Nanobody swaps against an HNH nuclease domain-containing protein

The target is an HNH nuclease domain-containing protein from a marine sediment metagenome.

Target sequence: MLSLNSLSLDYMWENVSRGDPDECWEWLGERHKSGHGRLKAVNHAGKEIYLSAHRVIWGLVNGREGIKRKTLHHECENPPCCNLRHLQPMTKAAHVDLHRPKEGDNE

Starting nanobody, the first baseline: QVQLQESGGGLVQAGGSLRLSCAASGSDEIIVYAGWYRQAPGKQRELLASILGDTAKSYADSVKDRFTISRDNAKNTVYLQINSLKPEDTAVYYCNSLMRDSSGRYYSYWGQGTQVTVSS

Structure prediction before any mutation:
């Protein structure tokens, strides 16, 4: 079990399936029931927590500032994808609007 | 507009080495991912090595003892050192990069390729 302070891009990257750069690159570890990749870590206080794999990778590469208080949306619609080209930070309001029911849609 | 330019290929004897370069130019975009691929005639393109961020490297099993990926951020360039070359390494070598612009959006770019030919 990884401590939060010892999460590394090397560890995360080894757990992502990679192929053609235009395709989805899927998290190879655990998945949340929503399909999003997840992992367990231990925080500073020794407590187990769950983290979103795509958010961890984004934060390690880009810093957390751009996703603070934002949703990291999968433009590919494939929840386990960790290909940065397929991810878009957006406000929660914009994310809700993106998923608003349209003609023919059912939530 | 971003251009990726591969160089460093050529004809080399078996057992030799080459250093391939992939230089990015034409914008303020930052290399975040780079991958080296190769394609021999009649075969599918295969991923050989990748680097994410500055340090997270991965290699195909077939090359991990012989090939080394690295990058030089000051030159906006990614390298592939290819050692102990064999005739079966003969192929066109391509680089790909995911680059991030100032707004945080990612774009994928391919170079045009550089030929590596290994003679026995």
């Amino acid at each position: 079990m990884l401590s939060l302070n010892s999460l590394s891009l090397d560890y995360m990257w080894e757990n992502v399936s990679r192929g053609d750069p235009d395709e989805c690159w899927e998290w190879l570890g655990e998945r949340h029931k929503s399909g999003h990749g997840r992992l367990k870590a231990v925080n500073h206080a020794g407590k187990e927590i769950y983290l979103s794999a795509h958010r961890v990778i984004w934060g390690l590469v880009n810093g957390r500032e751009g996703i603070k208080r934002k949703t990291l949306h999968h433009e590919c619609e494939n929840p386990p994808c960790c290909n940065l080209r397929h991810l878009q930070p957006m406000t929660k309001a914009a994310h809700v609007d993106l998923h608003r029911p349209k003609e023919g849609d059912n939530e | 507009q971003v251009q990726l330019q591969e160089s460093g290929g050529g004809l080399v004897q078996a057992g030799g080495s080459l250093r391939l370069s992939c230089a990015a130019s034409g914008s303020d975009e930052i290399i975040v991912y780079a991958g080296w691929y190769r394609q021999a005639p009649g075969k599918q393109r295969e991923l050989l090595a990748s680097i994410l961020g500055d340090t997270a490297k991965s290699y195909a099993d077939s090359v991990k003892d012989r090939f080394t990926i690295s990058r030089d951020n000051a030159k906006n360039t990614v390298y592939l050192q290819i050692n102990s070359l064999k005739p079966e390494d003969t192929a066109v070598y391509y680089c790909n990069s995911l680059m991030r612009d100032s707004s945080g959006r990612y774009y994928s770019y391919w170079g045009q390729g550089t030929q590596v030919t290994v003679s026995s």

All structures here are computed, and every change in binding is a prediction, not a measurement. Residues are numbered sequentially along each chain, not by an antibody scheme.

1. The first mutant carries two swaps in the nanobody's CDR2 loop, S50I and G53Y. In the baseline, Ser50 hydrogen-bonds to the target's Trp13, while Gly53 only grazes the target's Leu9. How does the S50I and G53Y pair look for binding?
Result: Poor; predicted binding deteriorates sharply, and the baseline stays. The model finds no dependable placement for either new side chain. Isoleucine's side chain cannot hydrogen-bond, so losing the link to Trp13 may contribute, but the bulky Tyr53 arrives at the same time and the two effects cannot be separated.

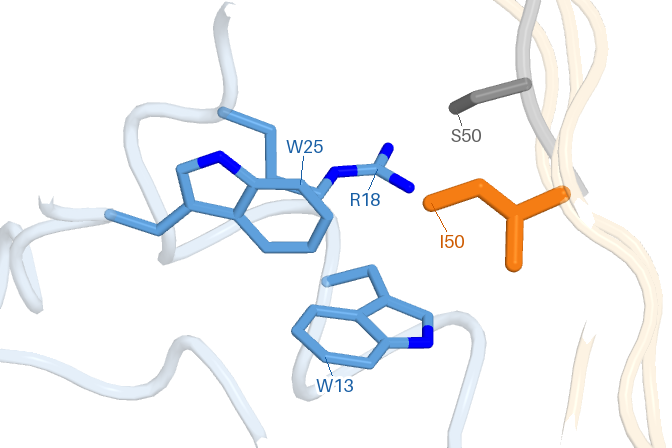
Close-up of S50I with the target's Trp13, Arg18 and Trp25; the old side chain is gray, the new one orange and the target's residues blue. Only one of the repeated predictions is pictured each time, with dashes for its possible hydrogen bonds; a bond that most other predictions lack is treated as absent in the text.

2. Asn96 sits in the nanobody's CDR3 loop, where it rests against the target's Pro21. The mutant replaces this polar side chain with a greasy one of similar size. True or false: N96L strengthens binding to the target.
Result: False; binding is predicted to get much weaker, and the baseline stays. Leu96 still touches Pro21, and the binder's Ser108 even gains a hydrogen bond to the target's Arg85. The binder's Tyr37, however, lets go of Pro21. These contacts don't account for so large a drop.

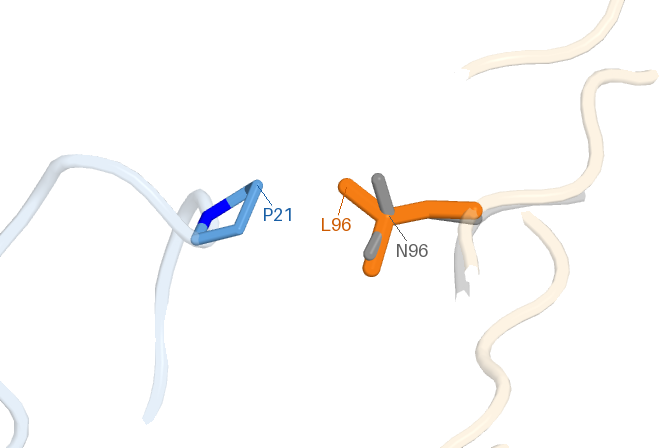
Close-up of N96L beside the target's Pro21.

3. Ser58, near the end of CDR2, hydrogen-bonds to the target's Arg18. S58L puts a larger, nonpolar side chain there. Is it true, as my colleague thinks, that the S58L mutant binds the target more poorly than the baseline? I would value your opinion.
Result: No, predicted binding is comparable, and the baseline is kept. Leu58 gives up the hydrogen bond but lies against the target's Trp13, Glu14 and Arg18. The likely reading is a trade: broader contact from a bigger side chain roughly pays for the lost polar link.

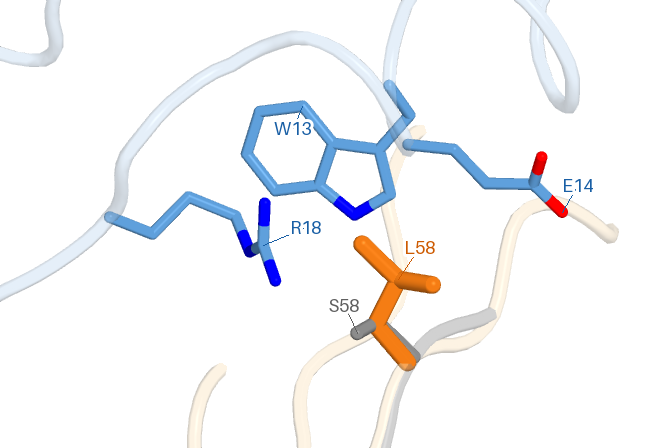
Close-up of S58L with the target's Trp13, Glu14 and Arg18.

4. This mutant joins T55K in CDR2 to N96I in CDR3. Thr55 makes only slight contact with the target's Asp10, and Asn96 rests on the target's Pro21. Is it true that T55K together with N96I would leave binding to the target unaffected?
Result: No, binding is predicted to drop, and the baseline stays. Lys55 still makes only slight contact with Asp10, and Ile96 keeps touching Pro21. Around them, the binder's Tyr33 gains a hydrogen bond to the backbone of the target's Gly19, and Tyr37 moves its own from Gly19's backbone to Asp20's. Ser108 now touches Pro21, but Tyr37 leaves it, and Ala56 loses Asp10. With gains and losses this mixed, the contacts offer no clear reason, and neither swap can be singled out.

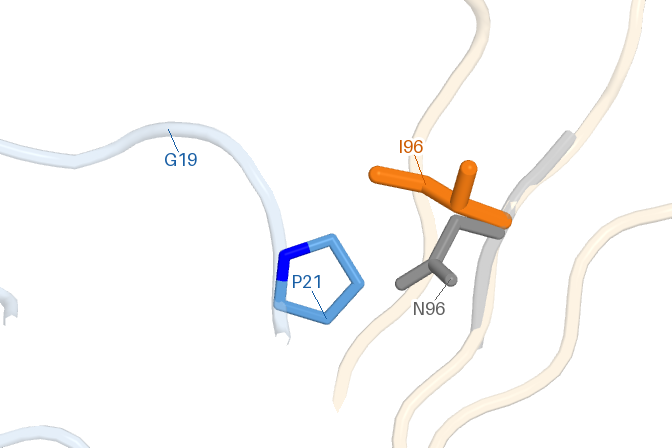
Close-up of N96I with the target's Gly19 and Pro21.

5. Two CDR3 swaps come together, G104H and S108A. Gly104 only brushes the target's Trp58, and Ser108 sits against the target's Arg85. Is binding to the target preserved, improved, or reduced following G104H and S108A?
Result: Improved, by prediction, and this mutant becomes the baseline. His104 makes light contact with the target's Asn62 as well as Trp58. Ala108 keeps Arg85 and adds Pro21, although the binder's Tyr37 lets go of Pro21. A small nonpolar side chain plausibly suits the proline, and histidine offers reach that glycine lacks, but the pair was only tried together, so the credit is shared.

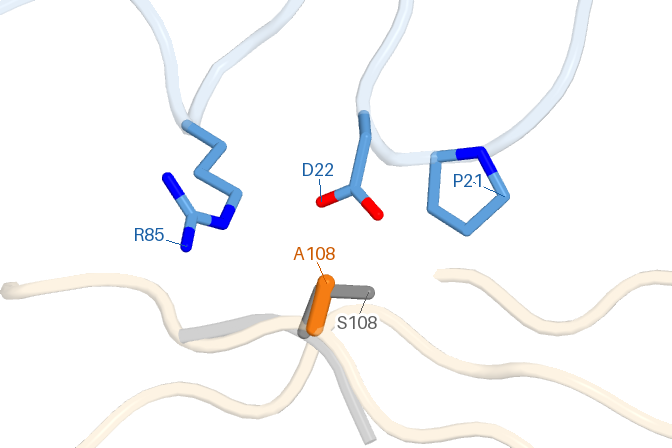
Close-up of S108A with the target's Pro21, Asp22 and Arg85.

6. On the new baseline, two CDR2 positions change at once: L52F and S58T. Leu52 nestles against the target's Leu9 and Trp13, and Ser58 both touches and hydrogen-bonds to the target's Arg18. How does the L52F and S58T pair look for binding?
Result: Poor; predicted binding falls steeply, and the baseline stays. Neither Phe52 nor Thr58 gets a placement the model can be trusted on. Phenylalanine is larger than leucine and may not fit the space beside Leu9 and Trp13, though this double mutant cannot say which swap does the harm.

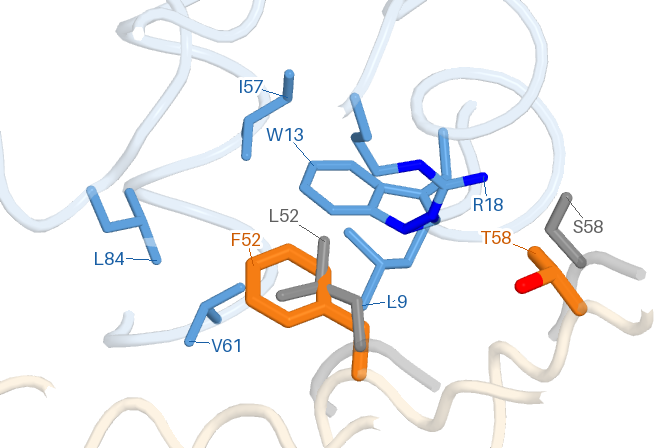
Close-up of L52F and S58T with the target's Leu9, Trp13, Arg18, Ile57, Val61 and Leu84.

7. Ala56 in CDR2 is small but busy. It lies against the target's Leu9, Asp10 and Trp13, and its backbone hydrogen-bonds to Asp10. True or false: A56P strengthens binding to the target.
Result: False; binding is predicted to get far weaker, and the baseline stays. The model reaches no reliable position for Pro56. Proline is bulkier than alanine and stiffens the chain, so it probably disturbs a closely fitted stretch of the loop.

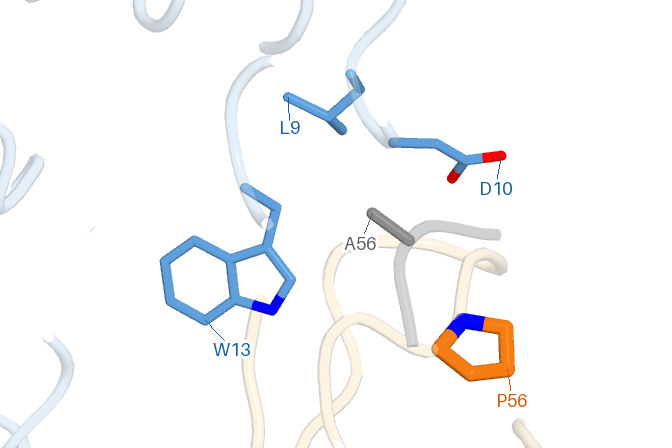
Close-up of A56P, laid onto the earlier design's pose, with the target's Leu9, Asp10 and Trp13.

8. The next mutant pairs T55P with S58A, both in CDR2. Thr55 has only a light touch on the target's Asp10, while Ser58 touches Arg18 of the target and hydrogen-bonds to it. Is it true, as my colleague thinks, that the T55P and S58A mutant binds the target more poorly than the baseline? I would value your opinion.
Result: Yes, your colleague is right as far as the prediction goes: binding is weaker, and the baseline stays. Pro55 touches Asp10 as lightly as before. Ala58 still lies against Arg18 but cannot hydrogen-bond through its side chain, and unlike the leucine tried here earlier it brings no extra contact. That may explain part of the loss; T55P may explain the rest.

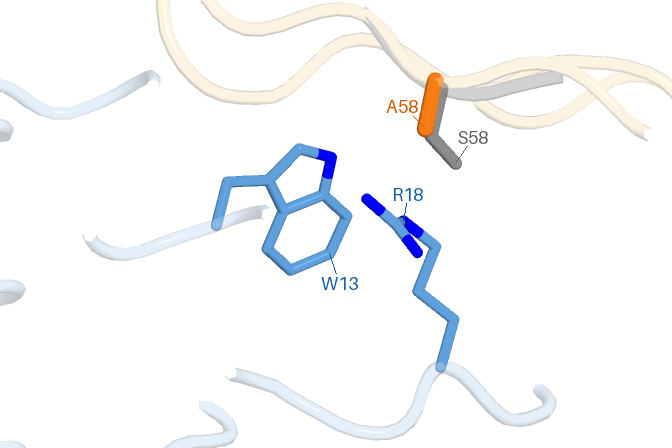
Close-up of S58A with the target's Trp13 and Arg18.

9. Arg100 in CDR3 reaches out to the target with its long side chain, hydrogen-bonding to Asn62 and to the backbone of Val61. Is it true that R100S would leave binding to the target unaffected?
Result: No, binding is expected to drop, and the baseline stays. Ser100 keeps no lasting contact with the target. Elsewhere, the binder's Tyr33 picks up Pro21 and His104 settles on Trp58, while Trp110 loses Pro21. Serine is probably just too short to replace arginine's hydrogen bonds, and the new contacts don't make up for them.

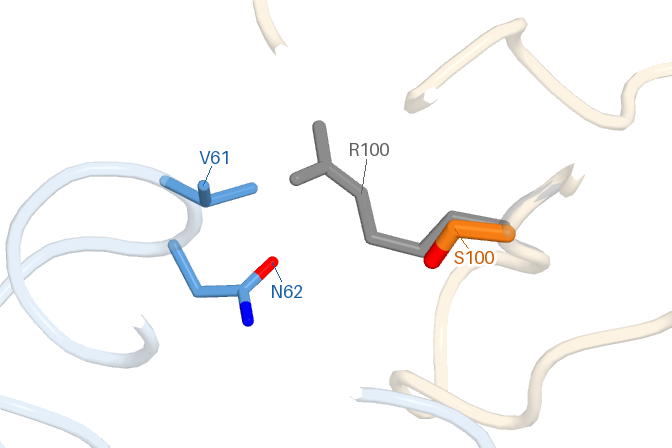
Close-up of R100S with the target's Val61 and Asn62.

10. Position 96 in CDR3 returns, this time with a smaller polar side chain. Asn96 still rests against the target's Pro21. Is binding to the target preserved, improved, or reduced following N96S?
Result: Improved, by prediction, and this mutant becomes the baseline. Ser96 touches Pro21 just as asparagine did, and no other contact changes. The contact picture therefore doesn't explain the gain; a compact polar side chain may simply fit better beside the proline.

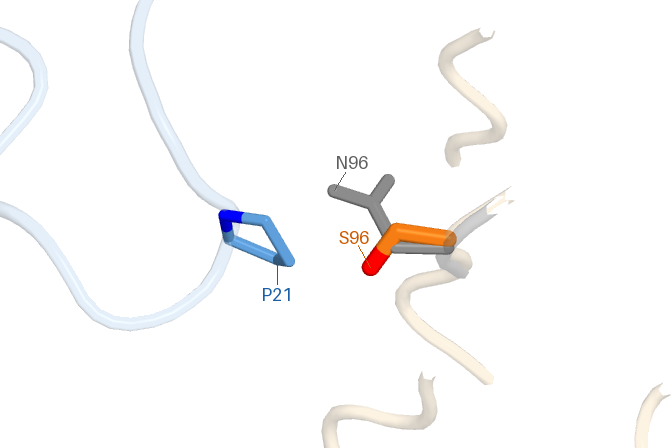
Close-up of N96S beside the target's Pro21.

11. Leu98, in the middle of CDR3, lies against the target's Trp25 and Arg85. The mutant swaps it for a polar side chain of roughly similar length. How does L98Q look for binding?
Result: Poor; predicted binding deteriorates, and the baseline stays. Gln98 looks busy: it touches the target's Pro21 and Trp25 and hydrogen-bonds to Asn83 and to the backbone of Pro21. The backbone of the binder's Tyr106 also gains a hydrogen bond to Arg85. The likely lesson is that these polar links don't repay the loss of a nonpolar side chain resting on Trp25 and Arg85.

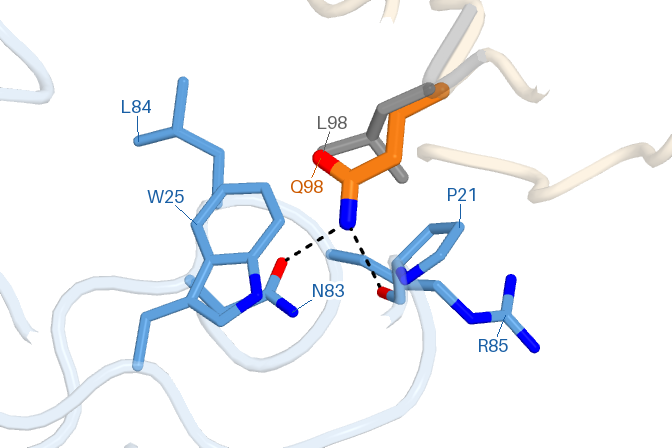
Close-up of L98Q with the target's Pro21, Trp25, Asn83, Leu84 and Arg85.

12. The same CDR3 position is now stripped of its side chain altogether, removing what Leu98 lays against the target's Trp25 and Arg85. True or false: L98G strengthens binding to the target.
Result: False; binding is predicted to get much weaker, and the baseline stays. Gly98 holds no lasting contact with the target. The binder's His104 also loses Asn62 and Tyr106 loses Trp58, while Leu52 gains Val61. The missing nonpolar bulk is the probable cause, with neighboring contacts slipping too.

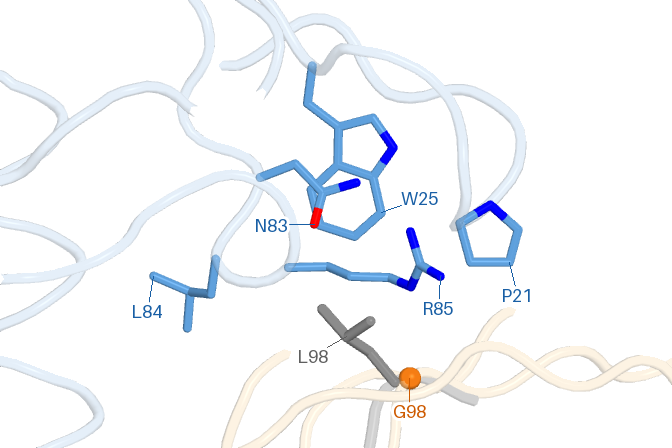
Close-up of L98G with the target's Pro21, Trp25, Asn83, Leu84 and Arg85.

13. A56P comes back, now on the updated baseline. Ala56 in CDR2 still lies against the target's Leu9, Asp10 and Trp13. Is it true, as my colleague thinks, that the A56P mutant binds the target more poorly than the baseline? I would value your opinion.
Result: Yes, your colleague is right, and the predicted loss is large; the baseline stays. Once more the model cannot place Pro56 with any assurance. The changes made in CDR3 since the first attempt don't make proline acceptable, which fits the idea that this spot needs a small, unconstrained residue.

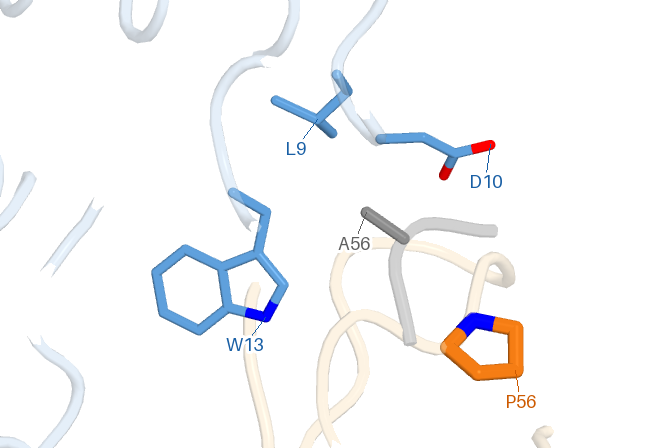
Close-up of A56P, laid onto the earlier design's pose, with the target's Leu9, Asp10 and Trp13.

14. Here K57I in CDR2 is combined with S96N in CDR3, which restores the original asparagine. Lys57 makes slight contact with the target's Asp10 and Trp13, and Ser96 rests on the target's Pro21. Is it true that K57I together with S96N would leave binding to the target unaffected?
Result: No, binding is predicted to drop heavily, and the baseline stays. Both new side chains touch the same target residues as the old ones, but the binder's Ala56 loses Asp10. Going back to asparagine should cost something, given the earlier gain from N96S. The size of the fall suggests K57I hurts as well, perhaps because it removes a positive charge near the negative Asp10.

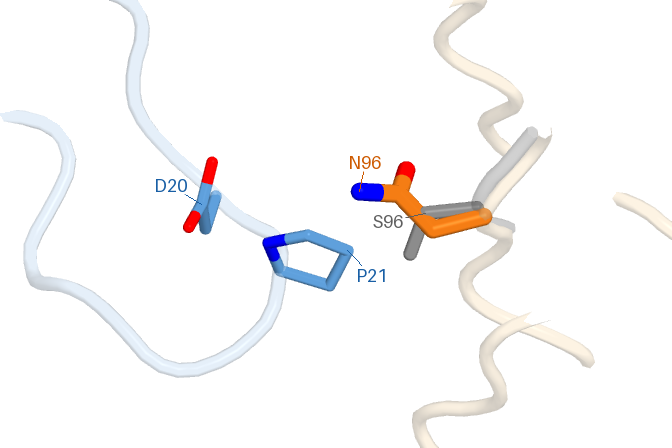
Close-up of S96N with the target's Asp20 and Pro21.

15. This mutant combines T55Q in CDR2 with S96D in CDR3. Thr55 barely meets the target's Asp10, and Ser96 sits against the target's Pro21. Is binding to the target preserved, improved, or reduced following T55Q and S96D?
Result: Reduced, and by a wide margin in the prediction; the baseline stays. Neither Gln55 nor Asp96 has a position worth trusting. Asp96 brings a negative charge close to Pro21, whose neighbor in the target is the negative Asp20, so repulsion is a reasonable suspicion. T55Q could also be involved.

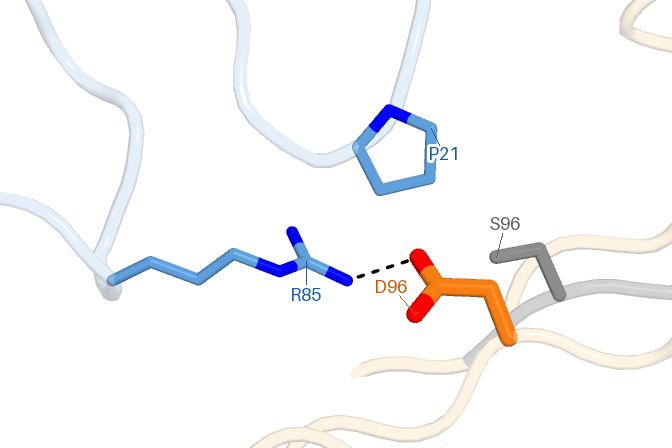
Close-up of S96D with the target's Pro21 and Arg85.

16. Two neighbors in CDR3 change together, S97E and L98Y. Ser97 only skims the target's Pro21, while Leu98 lies on the target's Trp25 and Arg85. How does the S97E and L98Y pair look for binding?
Result: Poor; predicted binding collapses well below the baseline, which stays. Glu97 has no lasting contact, and Tyr98 keeps Arg85 but loses Trp25. The binder's Ser58 lets go of Arg18, His104 of Asn62 and Ala108 of Pro21, against one gain, Leu52 on Val61. Tyrosine is larger than leucine and may push this region out of place, but the new negative charge at 97 could share the blame.

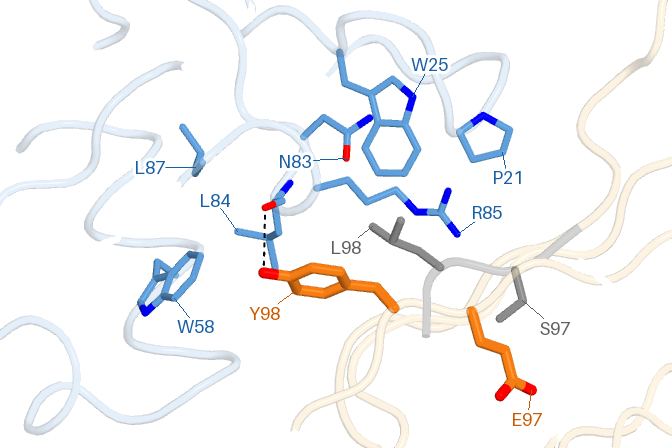
Close-up of S97E and L98Y with the target's Pro21, Trp25, Trp58, Asn83, Leu84, Arg85 and Leu87.

17. L52F in CDR2 reappears, now beside Y106R in CDR3. Leu52 rests on the target's Leu9 and Trp13. Tyr106 lies against the target's Trp58, Leu84 and Arg85 and hydrogen-bonds to Asn62. True or false: L52F with Y106R strengthens binding to the target.
Result: False; binding is predicted to get far weaker, and the baseline stays. Neither Phe52 nor Arg106 can be placed with confidence. Arg106 swaps an aromatic ring for a positive charge near the target's own positive Arg85, a likely mismatch. L52F has now featured in two large losses, though never alone.

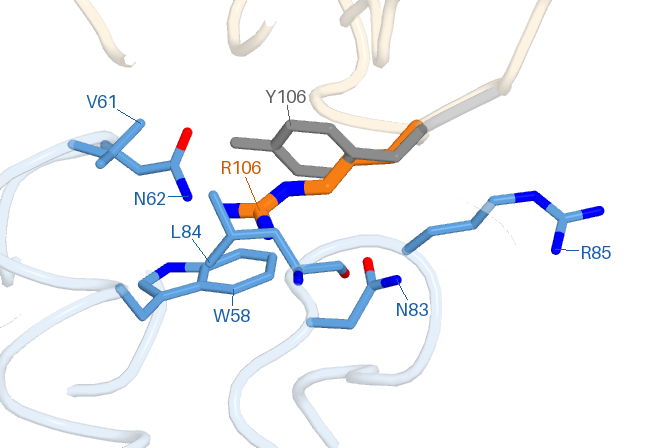
Close-up of Y106R, laid onto the earlier design's pose, with the target's Trp58, Val61, Asn62, Asn83, Leu84 and Arg85.

18. Position 52 in CDR2 is now changed by itself. Leu52 still lies against the target's Leu9 and Trp13, and the swap brings in a long, charged side chain. Is it true, as my colleague thinks, that the L52R mutant binds the target more poorly than the baseline? I would value your opinion.
Result: Yes, your colleague is right; the predicted drop is large, and the baseline stays. The model offers no convincing position for Arg52. A positive charge is probably a poor match for the mostly nonpolar surroundings that leucine occupies.

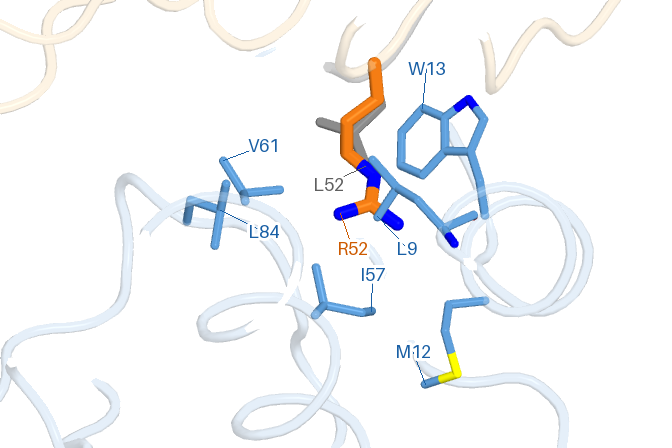
Close-up of L52R, laid onto the earlier design's pose, with the target's Leu9, Met12, Trp13, Ile57, Val61 and Leu84.

19. The last mutant pairs L98A with Y107H, both in CDR3. Leu98 lies on the target's Trp25 and Arg85, and Tyr107 only just reaches Arg85. Is it true that L98A together with Y107H would leave binding to the target unaffected?
Result: No, binding is predicted to drop, and the baseline stays. Ala98 keeps Arg85 but no longer reaches Trp25, and His107 touches Arg85 as faintly as tyrosine did. The binder's Arg105 gains a hydrogen bond to the target's Gln88, and the backbone of Tyr106 gains one to Arg85. Alanine's smaller size probably accounts for some of the loss, with Y107H not ruled out.

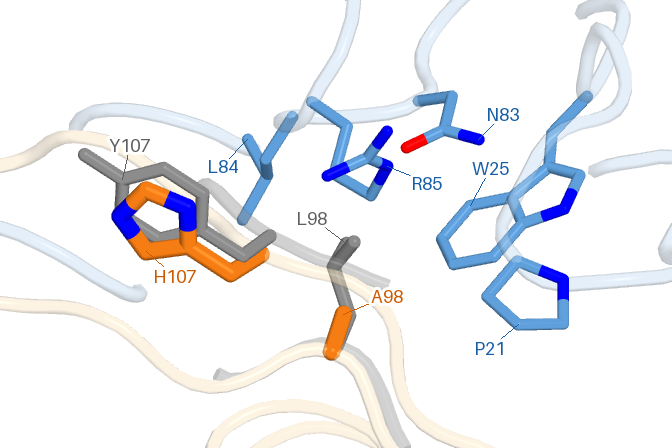
Close-up of L98A and Y107H with the target's Pro21, Trp25, Asn83, Leu84 and Arg85.

The best design overall is the baseline set by N96S. It differs from the starting nanobody by three swaps, N96S, G104H and S108A, and is predicted to bind far better.

Final nanobody: QVQLQESGGGLVQAGGSLRLSCAASGSDEIIVYAGWYRQAPGKQRELLASILGDTAKSYADSVKDRFTISRDNAKNTVYLQINSLKPEDTAVYYCSSLMRDSSHRYYAYWGQGTQVTVSS

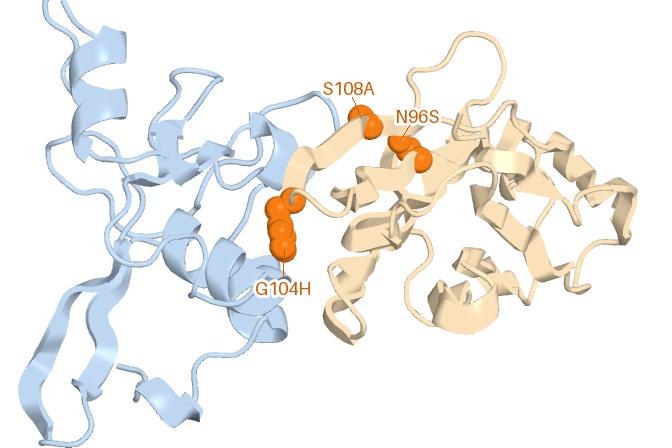
The whole final complex, with the target in pale blue, the binder in pale orange and the side chains that differ from the start as orange spheres.

What does this target want from a binder? In CDR2, the predictions favor leucine at 52, a nonpolar side chain of moderate size against the target's Leu9 and Trp13. Arginine there is costly by itself, and phenylalanine appears only in mutants that lose badly. Position 56 favors a small residue such as alanine, and proline fails on two baselines. Serine at 50, with its hydrogen bond to Trp13, looks worth keeping, and so does lysine at 57, though each was changed only alongside another swap. Position 58 is more forgiving: it can hydrogen-bond to Arg18 as serine or spread over the surface as leucine with about the same result.

In CDR3, the predictions favor leucine at 98, resting on the target's Trp25 and Arg85. All four replacements tried there go with weaker binding, two of them in double mutants, and extra hydrogen bonds don't rescue glutamine. Arginine at 100 earns its place by reaching Asn62 and the backbone of Val61. Tyrosine at 106 offers an aromatic face to Trp58, Leu84 and Arg85, and a positive charge there looks unwise, though that swap was never isolated. Beside Pro21, position 96 favors small, polar serine over asparagine; leucine is clearly worse, while isoleucine and aspartate also lose, but in company. Histidine at 104 and alanine at 108 help as a pair, with their separate shares unknown.

The broad advice the predictions favor is to keep the nonpolar and aromatic anchors, keep arginine's reach at 100, and avoid proline at 56 and charge at 52. A new contact is not proof of a gain: several mutants pick up hydrogen bonds and are still predicted to bind less well.